User: The target is a RidA family protein, and the binder is a nanobody.
Target sequence: MIERIKGSAPTRSRAVVHNGLVYTVAVSSDKKPDVYLQTRLALEAITRTLSEAGSDKSHILTATMYLADMSKKDDMNRAWDEWVDRNNAPQRACIGATLEGADLIEIVITAAQK
Starting binder sequence: QVQLQESGGGLVQAGGSLRLSCAASGGTDSLRTMAWFRQAPGKAREFAAGIRVYSGSTDYEDSVKGRFTISRDNAKNTMYLQMNSLKPEDTAVYYCAAARRLIRRGVYSEELFDYWGKGTQVTVSS

This is the structural model for those sequences.
């Protein structure tokens, strides 16, 4: 059975849960041109969504970080390193990409349910 | 804030049926999972049946499969448990529970639930 947590748009789920796996994505709610801030806020949104889905940051399997400007990777890493469960670190990739509007980071997550 | 009220318990002969209701009120938009737990005399409270609020998907403890049916009326914010072919072993206090999270199949435990009703007694005589 597929479970869905709705987001702001009727055509996209905030999270999907199937076979004990959680799929979700986040950008920052605040669009200030500050990679550290946008990463921190996107990670906080992921934390809330994982909790609603019956998961948490200790159960993340993979994280793909889409970063608008790779020269700012150290700022993204600072927010990540402050937030991540170091005893259960996910597999992570960081990839440069053109993002929508004023988004500086977009984070795609697959996690296991607890 | 969320409040749960059970009703429909009582005394029934073995082989009979009862329907339990759980009315939910308060900030119910946050609820993701609801369930019935039961506690037989001298035993721990155990999961009986669960339902996902939005998808309607259901889960059952093995001893009640095929006899119990959980359902929900979204318009009334009310969950039901239809109990058929009742056995003396089904004698318990039945509790309505609700959680603000999805719960993985097979891991329904009481610590995952945020809100509880006061319970309703079901007694099945032989």
């Amino acid at each position: 059975m597929i479970e869905r947590i709705k987001g702001s748009a009727p055509t996209r789920s905030r999270a999907v849960v199937h076979n004990g796996l959680v799929y979700t994505v986040a950008v920052s709610s605040d669009k200030k041109p500050d990679v550290y801030l946008q990463t921190r806020l996107a990670l906080e949104a992921i934390t809330r969504t994982l909790s609603e889905a019956g998961s948490d940051k200790s159960h993340i399997l993979t994280a793909t970080m889409y970063l608008a400007d790779m020269s700012k990777k150290d700022d993204m890493n600072r927010a990540w390193d402050e937030w991540v469960d170091r005893n259960n670190a996910p597999q992570r990739a960081c990839i440069g990409a053109t993002l929508e509007g004023a988004d500086l980071i977009e984070i795609v997550i697959t996690a296991a349910q607890k | 804030q969320v409040q749960l009220q059970e009703s429909g318990g009582g005394l029934v002969q073995a082989g009979g049926s009862l329907r339990l209701s759980c009315a939910a009120s308060g900030g119910t938009d946050s609820l993701r999972t609801m369930a019935w737990f039961r506690q037989a005399p001298g035993k721990a409270r155990e999961f009986a049946a669960g339902i996902r609020v939005y998808s309607g998907s259901t889960d059952y403890e093995d001893s009640v499969k095929g006899r119990f049916t959980i359902s929900r009326d979204n318009a009334k914010n009310t969950m039901y448990l239809q109990m058929n072919s009742l056995k003396p072993e089904d004698t318990a206090v039945y509790y309505c529970a609700a959680a603000r999270r999805l719960i993985r199949r097979g891991v329904y435990s009481e610590e995952l639930f945020d809100y509880w009703g006061k319970g309703t007694q079901v007694t099945v005589s032989s």
Everything said here about structures and effects is a computed prediction, plausible but not tested in the laboratory.

User: Round 1 makes two substitutions in the template, meaning the best design so far: Arg52 to Val in CDR2 and Leu112 to Arg in CDR3, counting residues straight along each chain. I would like to ask, if you don't mind, whether this pair is bad news for the binding of the binder.

Reply: No, it's good news: binding is predicted to improve, and both substitutions join the template. The contacts don't explain why. Arg52 formed a salt bridge with the target's Glu3, and Val52 only packs against that residue. Leu112 had no steady contact, while Arg112 just grazes the target's Lys114. Elsewhere, the binder's Arg32 now packs against the target's Ile5. The two changes came together, so neither can be credited alone.

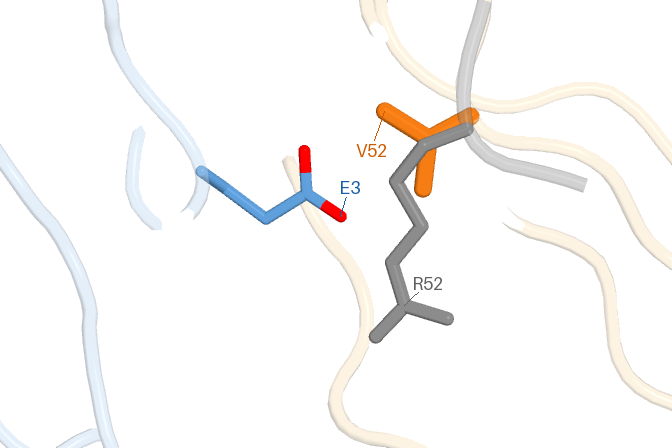
Arg52 to Val beside the target's Glu3, with the old side chain in gray, the new one in orange and the target in blue. Here and below, any dashes link polar atoms that lie close in one sampled model; the discussion ignores those that don't recur across predictions.

User: Round 2 changes Leu102 to Ile, in the middle of CDR3. Does that disrupt the binder's association with the target?

Reply: Yes, association is predicted to be disrupted, and the template keeps Leu102. Leu102 sits against the target's Ile5, Val17 and Ala53, and shares a backbone-to-backbone hydrogen bond with Glu52. Ile102 keeps that bond and touches Glu3, but loses Val17, and Arg32 loses its packing on Ile5. Both side chains are greasy and equal in size, so the difference probably lies in how the branched shape fits this particular setting.

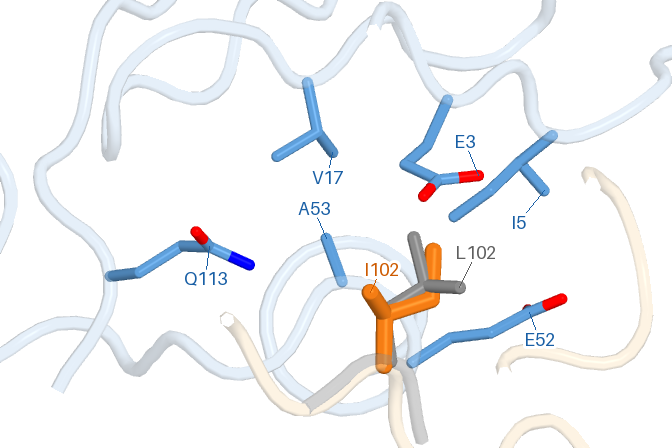
Leu102 to Ile near the target's Glu3, Ile5, Val17, Glu52, Ala53 and Gln113.

User: Round 3 takes Arg104, also in CDR3, to Tyr. Does it weaken or strengthen binding to the target?

Reply: It weakens it, by a large predicted margin, so Arg104 stays. In the template Arg104 makes only faint contact with the target's Gly20, Gln113 and Lys114. With Tyr104 the model no longer settles on a reliable placement, so no new contacts can be read. Tyrosine lacks arginine's positive charge, which may matter, but such light contacts don't account for so large a drop.

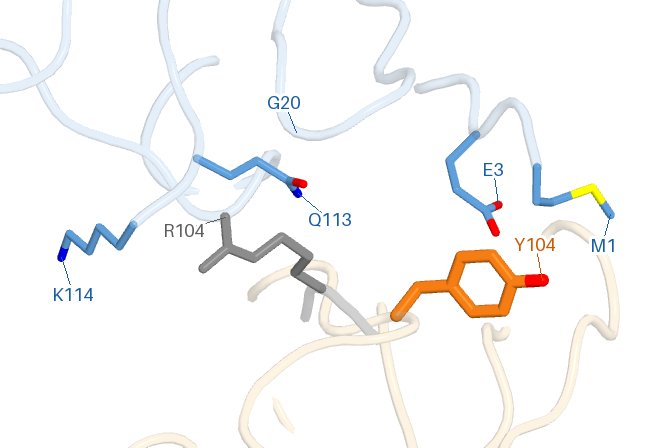
Arg104 to Tyr, laid onto the earlier design's pose, near the target's Gly20, Gln113 and Lys114.

User: Round 4 pairs Ser55 to Asp in CDR2 with Arg101 to His in CDR3. Might I ask whether these substitutions are bad news for the binding of the binder?

Reply: Yes, very bad news in the prediction, and neither is kept. Ser55 hydrogen-bonds to the target's Glu3, and Arg101 packs against Glu52. With both replaced, the modelled interface can't be trusted at either position. Asp55 would put a negative charge near the negative Glu3, a likely source of repulsion, though the share owed to His101 is unknown.

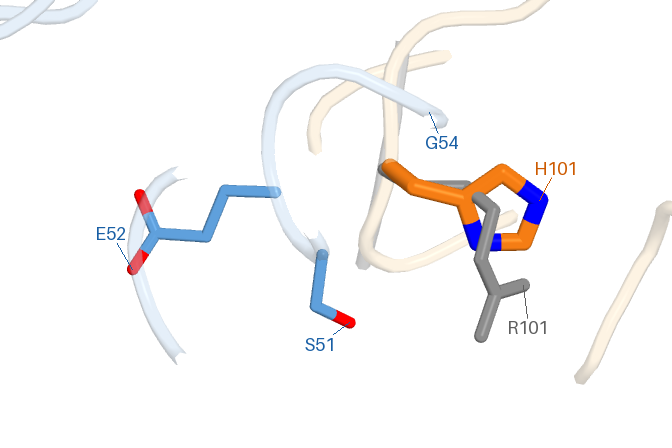
Arg101 to His near the target's Ser51, Glu52 and Gly54.

User: Round 5 places two tyrosines, Val52 to Tyr in CDR2 and Arg101 to Tyr in CDR3. Do they disrupt the binder's association with the target?

Reply: No, association is predicted to be promoted, and both tyrosines enter the template. Val52 packed on the target's Glu3, and Tyr52 does the same. Arg101 packed on Glu52, whereas Tyr101 covers both Glu52 and Gly54. The backbone of Leu102 also gains a hydrogen bond to the target's Gln113. Tyrosine's broad aromatic ring probably helps at one or both sites, but the pair doesn't show which.

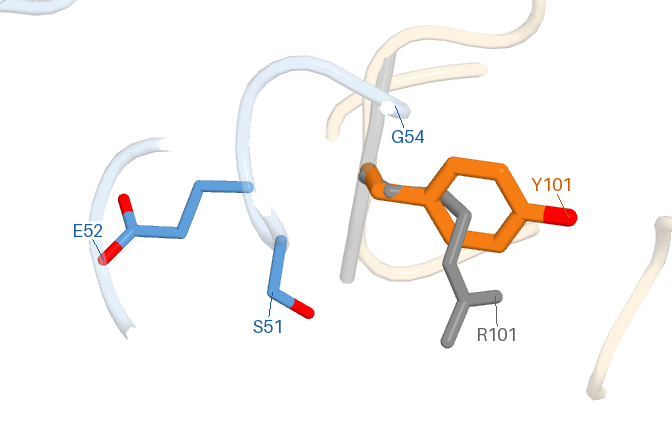
Arg101 to Tyr near the target's Ser51, Glu52 and Gly54.

User: Round 6 combines Ser55 to Lys with Tyr101 to Arg, which restores the starting residue at 101. Do these weaken or strengthen binding to the target?

Reply: They weaken it greatly, according to the model, and the template is unchanged. Ser55's hydrogen bond to the target's Glu3 and Tyr101's packing on Glu52 and Gly54 are both replaced by an unreliable placement. Lys55 has the charge opposite to Glu3, so charge matching alone evidently doesn't satisfy position 55. Its much greater length may be a problem, but the change at 101 could contribute too.

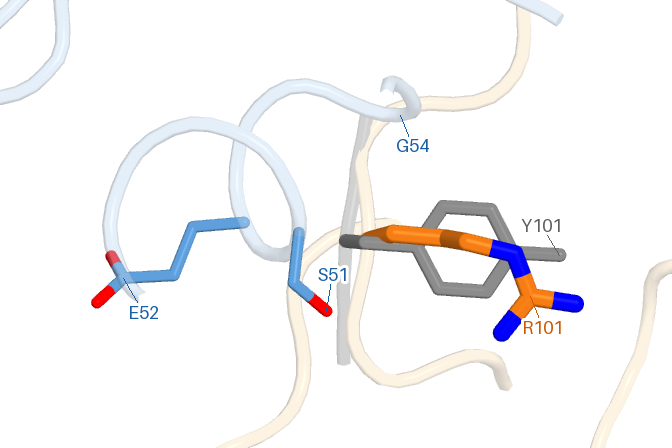
Tyr101 to Arg near the target's Ser51, Glu52 and Gly54.

User: Round 7 brings in Tyr52 to Met and Arg104 to Leu. I'd like to ask whether that is bad news for the binding of the binder.

Reply: Yes, it's bad news, with a large predicted loss, and both substitutions are dropped. Tyr52 packs on the target's Glu3 and Arg104 on Gln113, and the model finds no dependable position for either replacement. Leucine is greasy and uncharged, so it is probably a poorer neighbor than arginine for the polar Gln113. Met52 also gives up an aromatic ring, and the two effects can't be separated.

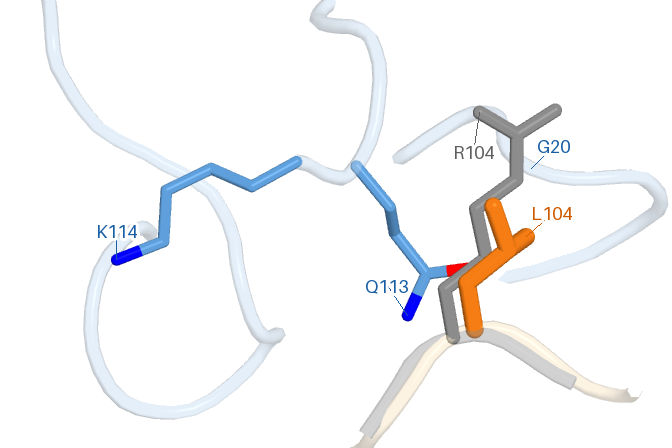
Arg104 to Leu near the target's Gly20, Gln113 and Lys114.

User: Round 8 changes only Ser57, in CDR2, to Asp. Does this disrupt the binder's association with the target?

Reply: Yes, association is predicted to be disrupted, plainly though not drastically, and Ser57 remains. Ser57 packs on the target's Met1 and hydrogen-bonds to Glu3. Asp57 keeps Met1 but loses the bond, and the new contact between the binder's Leu102 and Glu3 doesn't make up for it. Two negative charges close together, Asp57 and Glu3, probably repel.

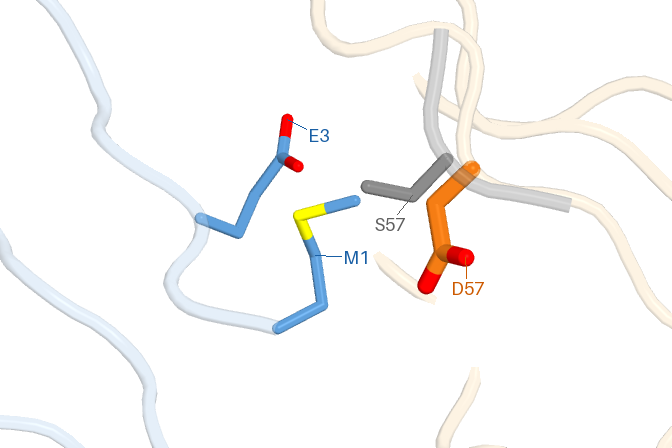
Ser57 to Asp near the target's Met1 and Glu3.

User: Round 9 pairs Ser55 to Met with Arg112 to Phe. Is binding to the target weakened or strengthened?

Reply: Weakened, and severely, in the prediction; the template stands. Ser55 offers its hydrogen bond to the target's Glu3, and Arg112 lightly touches Lys114. Neither new side chain is placed reliably. Methionine is larger and greasy, an unlikely replacement for serine's polar contact, but this round can't divide the loss between the two positions.

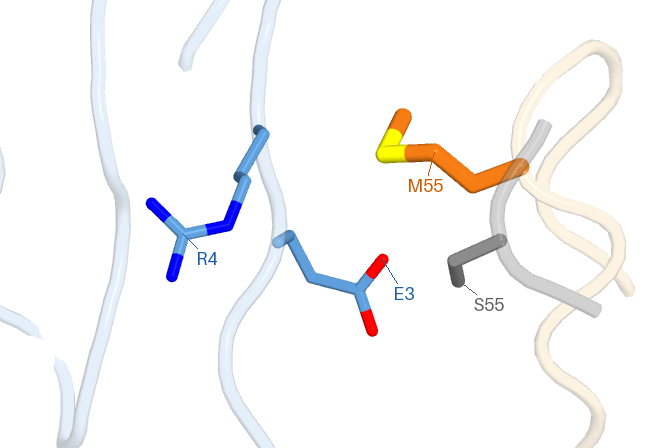
Ser55 to Met near the target's Glu3 and Arg4.

User: Round 10 tries Leu102 to Ile again, now with Tyr52 and Tyr101 in the template. Would you say it is bad news for the binding of the binder?

Reply: No, this time it's good news: binding is predicted to improve, and Ile102 is carried forward. Leu102 packs on the target's Ile5, Val17 and Ala53, and its backbone bonds to Glu52 and Gln113. Ile102 keeps all of that and adds Glu3, while the binder's Arg105 comes to rest on Met1. In round 2 the same substitution lost Val17. The surrounding residues therefore seem to decide whether isoleucine's shape fits.

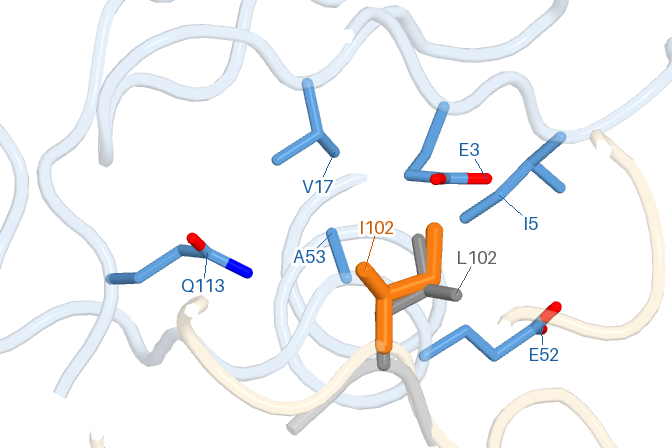
Leu102 to Ile near the target's Glu3, Ile5, Val17, Glu52, Ala53 and Gln113.

User: Round 11 makes Tyr52 to Arg and Arg112 to Trp. Do they disrupt the binder's association with the target?

Reply: Yes, association is predicted to be badly disrupted, and neither is adopted. Arg52 packs on the target's Glu3 as Tyr52 did and adds a salt bridge. Arg112's side chain had hydrogen-bonded to the backbone of Lys114; Trp112 packs on Gly54 and Lys114 instead, and Arg104 picks up a bond to that backbone. However, Tyr101 loses Glu52 and Gly54, and Arg32 loses Ile5. The bulky tryptophan may displace its neighbors, though Arg52 could share the blame.

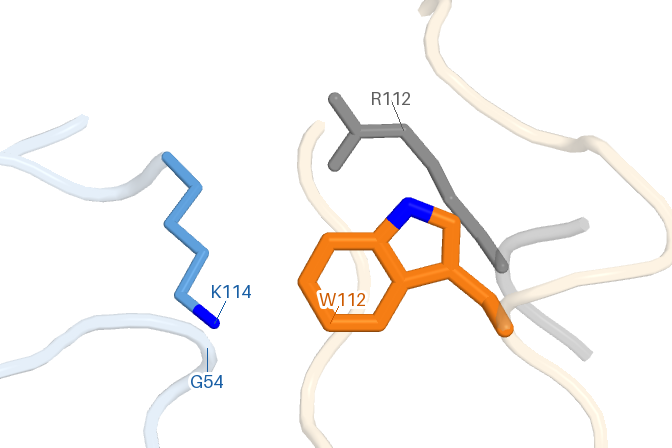
Arg112 to Trp near the target's Gly54 and Lys114.

User: Round 12 has Tyr52 to Arg once more, this time with Ser55 to Thr. Does the pair weaken or strengthen binding to the target?

Reply: It weakens it, again by a wide predicted margin, so Tyr52 and Ser55 stay. Arg52 regains the salt bridge with the target's Glu3, and Thr55 keeps serine's bond to Glu3 while also packing on Met1 and Glu3. The losses are elsewhere: Arg32 leaves Ile5, and Ile102 leaves Val17 and Ala53. Local gains at Glu3 apparently don't repay a loosened greasy center, whichever substitution causes it.

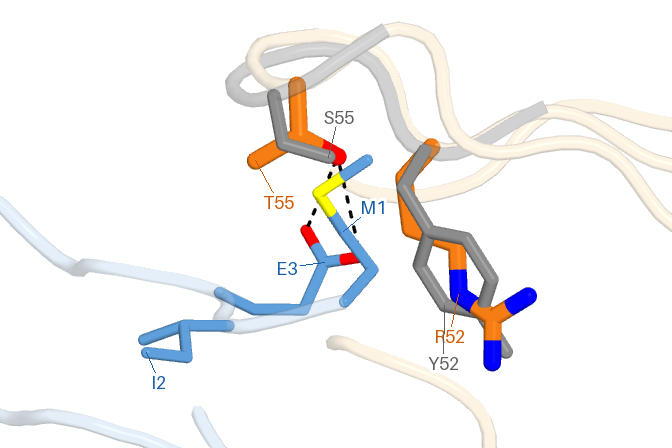
Tyr52 to Arg and Ser55 to Thr near the target's Met1, Ile2 and Glu3.

User: Round 13 tests Arg112 to Phe by itself. May I ask whether it is bad news for the binding of the binder?

Reply: Yes, it's bad news, and the predicted loss is large; Arg112 is retained. Its side chain hydrogen-bonds to the backbone of the target's Lys114, whereas Phe112 makes no steady contact. Arg32 also loses its packing on Ile5. Phenylalanine's side chain can't form an ordinary hydrogen bond, which is the likely reason. With nothing else changed, the loss belongs to this substitution.

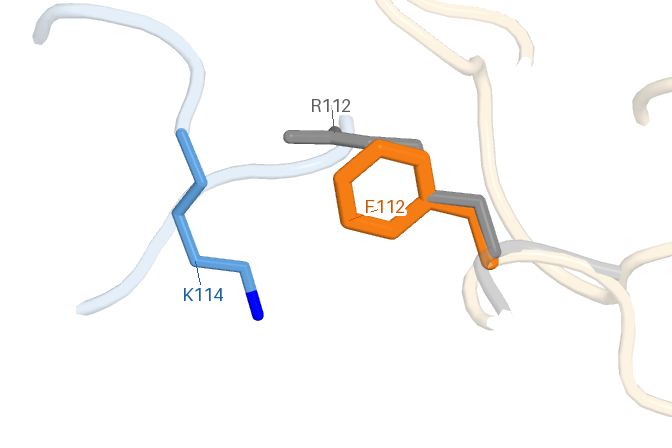
Arg112 to Phe near the target's Lys114.

User: Round 14 joins Ser57 to Arg in CDR2 with Ile103 to Lys in CDR3. Do these disrupt the binder's association with the target?

Reply: Yes, association is predicted to be severely disrupted, and the template is kept. Ser57 packs on the target's Met1, and Ile103 only brushes Gln113. Neither replacement has a trustworthy modelled position. Both are long and charged where the template has a small or greasy residue, which may be hard to accommodate, but the round doesn't say which one does the harm.

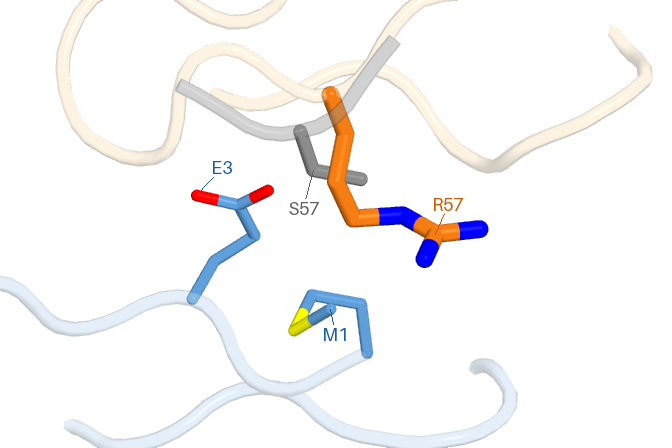
Ser57 to Arg near the target's Met1 and Glu3.

User: Round 15 changes Arg32, in CDR1, to Ser and returns Ile102 to Leu. Is binding to the target weakened or strengthened?

Reply: Weakened, plainly, in the model's estimate, so Arg32 and Ile102 remain. Arg32 packs on the target's Ile5 and forms a salt bridge with Glu52, despite lying close to the like-charged Arg14. Ser32 has no steady contact. Leu102 keeps every contact Ile102 had. The lost charge pairing with Glu52 is therefore a likely cause, though the two changes weren't tested apart here.

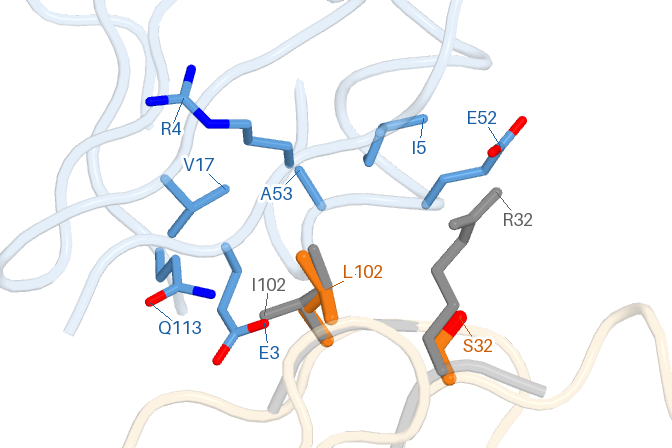
Arg32 to Ser and Ile102 to Leu near the target's Glu3, Arg4, Ile5, Val17, Glu52, Ala53 and Gln113.

User: Round 16 alters two CDR2 serines, Ser55 to Asn and Ser57 to Trp. I'd ask, if I may, whether this is bad news for the binding of the binder.

Reply: Yes, decidedly bad news by prediction, and both serines stay. Yet the local contacts look richer. Asn55 keeps the hydrogen bond to the target's Glu3, adds one to the backbone of Ile2, and packs on Met1. Trp57 still packs on Met1, as Ser57 did. The only listed loss is Arg32's packing on Ile5, which hardly explains so large a drop. Tryptophan's bulk is a possible cause, no more.

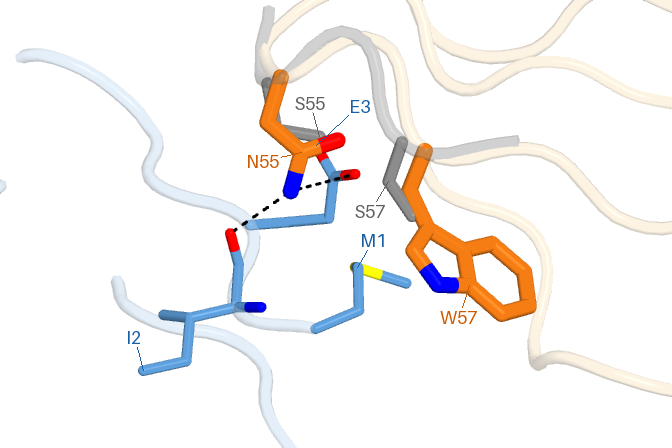
Ser55 to Asn and Ser57 to Trp near the target's Met1, Ile2 and Glu3.

User: Round 17 replaces two CDR3 arginines, Arg100 to Met and Arg104 to Ile. Does that disrupt the binder's association with the target?

Reply: Yes, association is predicted to be greatly disrupted, and both arginines are kept. The direct contacts barely change: residue 100 still grazes the target's Glu52, and residue 104 still packs on Gln113. Arg32 does lose Ile5. Two positive charges have gone, one of them near the negative Glu52, and that may matter more than the contacts reveal.

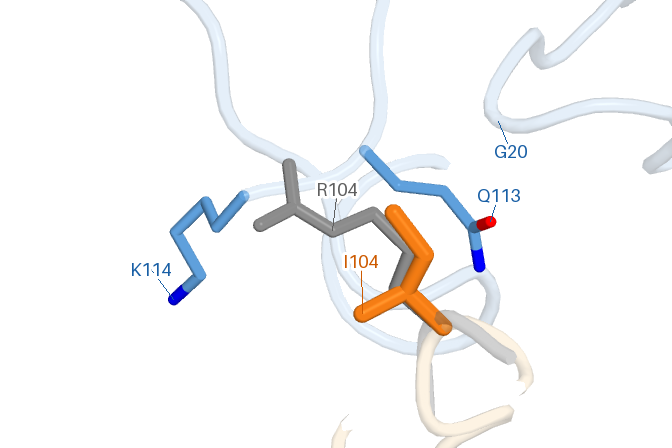
Arg104 to Ile near the target's Gly20, Gln113 and Lys114.

User: Round 18 pairs Arg100 to His with Tyr101 to Leu. Do they weaken or strengthen binding to the target?

Reply: They weaken it, with a large predicted drop, and the template doesn't change. His100 still only skims the target's Glu52, and Leu101 packs on Glu52 and Gly54 just as Tyr101 did. Arg32's contact with Ile5 is lost. Leucine has no aromatic ring and histidine carries less positive charge than arginine; either could contribute, but the contacts don't decide between them.

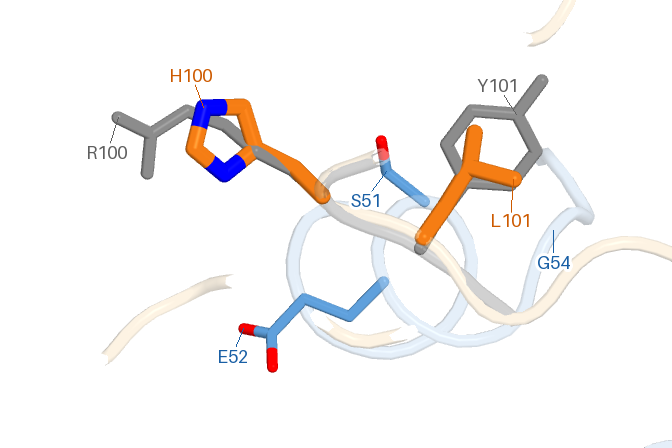
Arg100 to His and Tyr101 to Leu near the target's Ser51, Glu52 and Gly54.

User: Round 19 trims Tyr54 to Ala and changes Ser57 to Thr, both in CDR2. Is this bad news for the binding of the binder?

Reply: No, neither good nor bad: predicted binding is about the same, so the template is left as it is. Tyr54 packs on the target's Arg4, and Ala54 scarcely reaches it. Thr57 packs on Met1 as Ser57 did. Tyr54 may contribute little, or threonine may offset its loss; the pair can't tell us which.

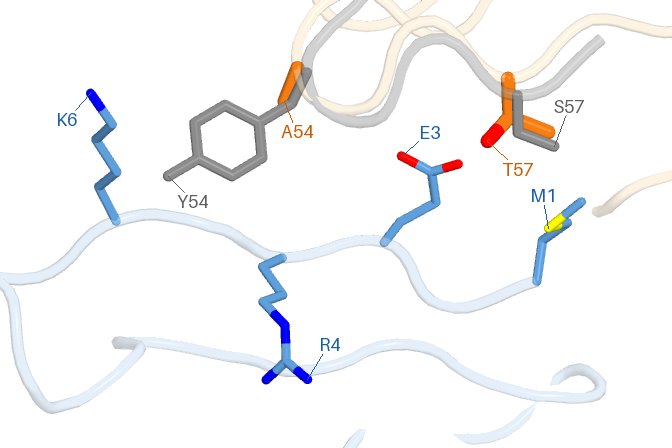
Tyr54 to Ala and Ser57 to Thr near the target's Met1, Glu3, Arg4 and Lys6.

User: Which design is the overall best?

Reply: The one from round 10, predicted to bind far better than the starting design. It differs by four substitutions: Arg52 to Tyr, Arg101 to Tyr, Leu102 to Ile and Leu112 to Arg.
Final binder sequence: QVQLQESGGGLVQAGGSLRLSCAASGGTDSLRTMAWFRQAPGKAREFAAGIYVYSGSTDYEDSVKGRFTISRDNAKNTMYLQMNSLKPEDTAVYYCAAARYIIRRGVYSEERFDYWGKGTQVTVSS

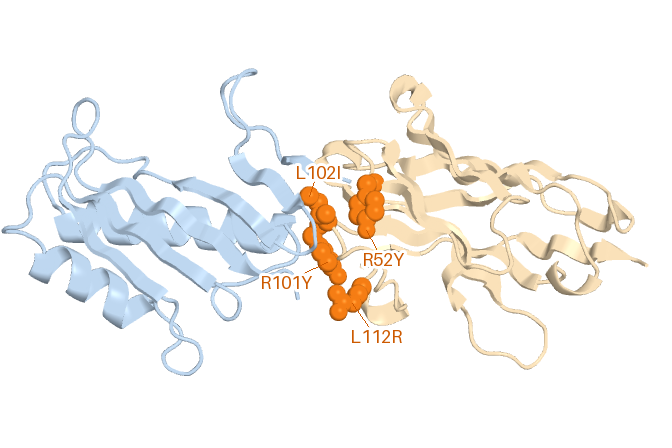
The whole final complex, with the target in pale blue, the binder in pale orange, and the side chains that differ from the start as orange spheres.

User: What, then, does this target want from a binder?

Reply: The predictions favor a greasy residue at the center of CDR3, with charged and polar contacts around it. Position 102 fills that center against the target's Ile5, Val17 and Ala53, while its backbone bonds to Glu52 and Gln113. Isoleucine is favored there once Tyr52 and Tyr101 are present; before that, leucine was.

Position 112 wants arginine, whose side chain reaches the backbone of Lys114; phenylalanine alone costs a great deal. Position 104 also favors arginine: tyrosine alone fails, and leucine and isoleucine fail in pairs. Arg32 is worth keeping for its salt bridge with Glu52, and Arg100 is probably best left alone, though both were changed only alongside other residues.

Tyrosine is the favored choice at 52 and 101, with the evidence again coming from pairs. A salt bridge from Arg52 to Glu3 is no guarantee of better binding. Position 55 favors small, polar serine: five replacements, charged, greasy or polar, all came out far worse, though always with a partner. At 57, avoid aspartate, which does harm alone beside Glu3; arginine and tryptophan look risky, while threonine seems tolerable. Position 54 may have some freedom.

Above all, the predictions favor protecting the whole arrangement over adding single contacts, since several substitutions that kept or gained local contacts still fared much worse.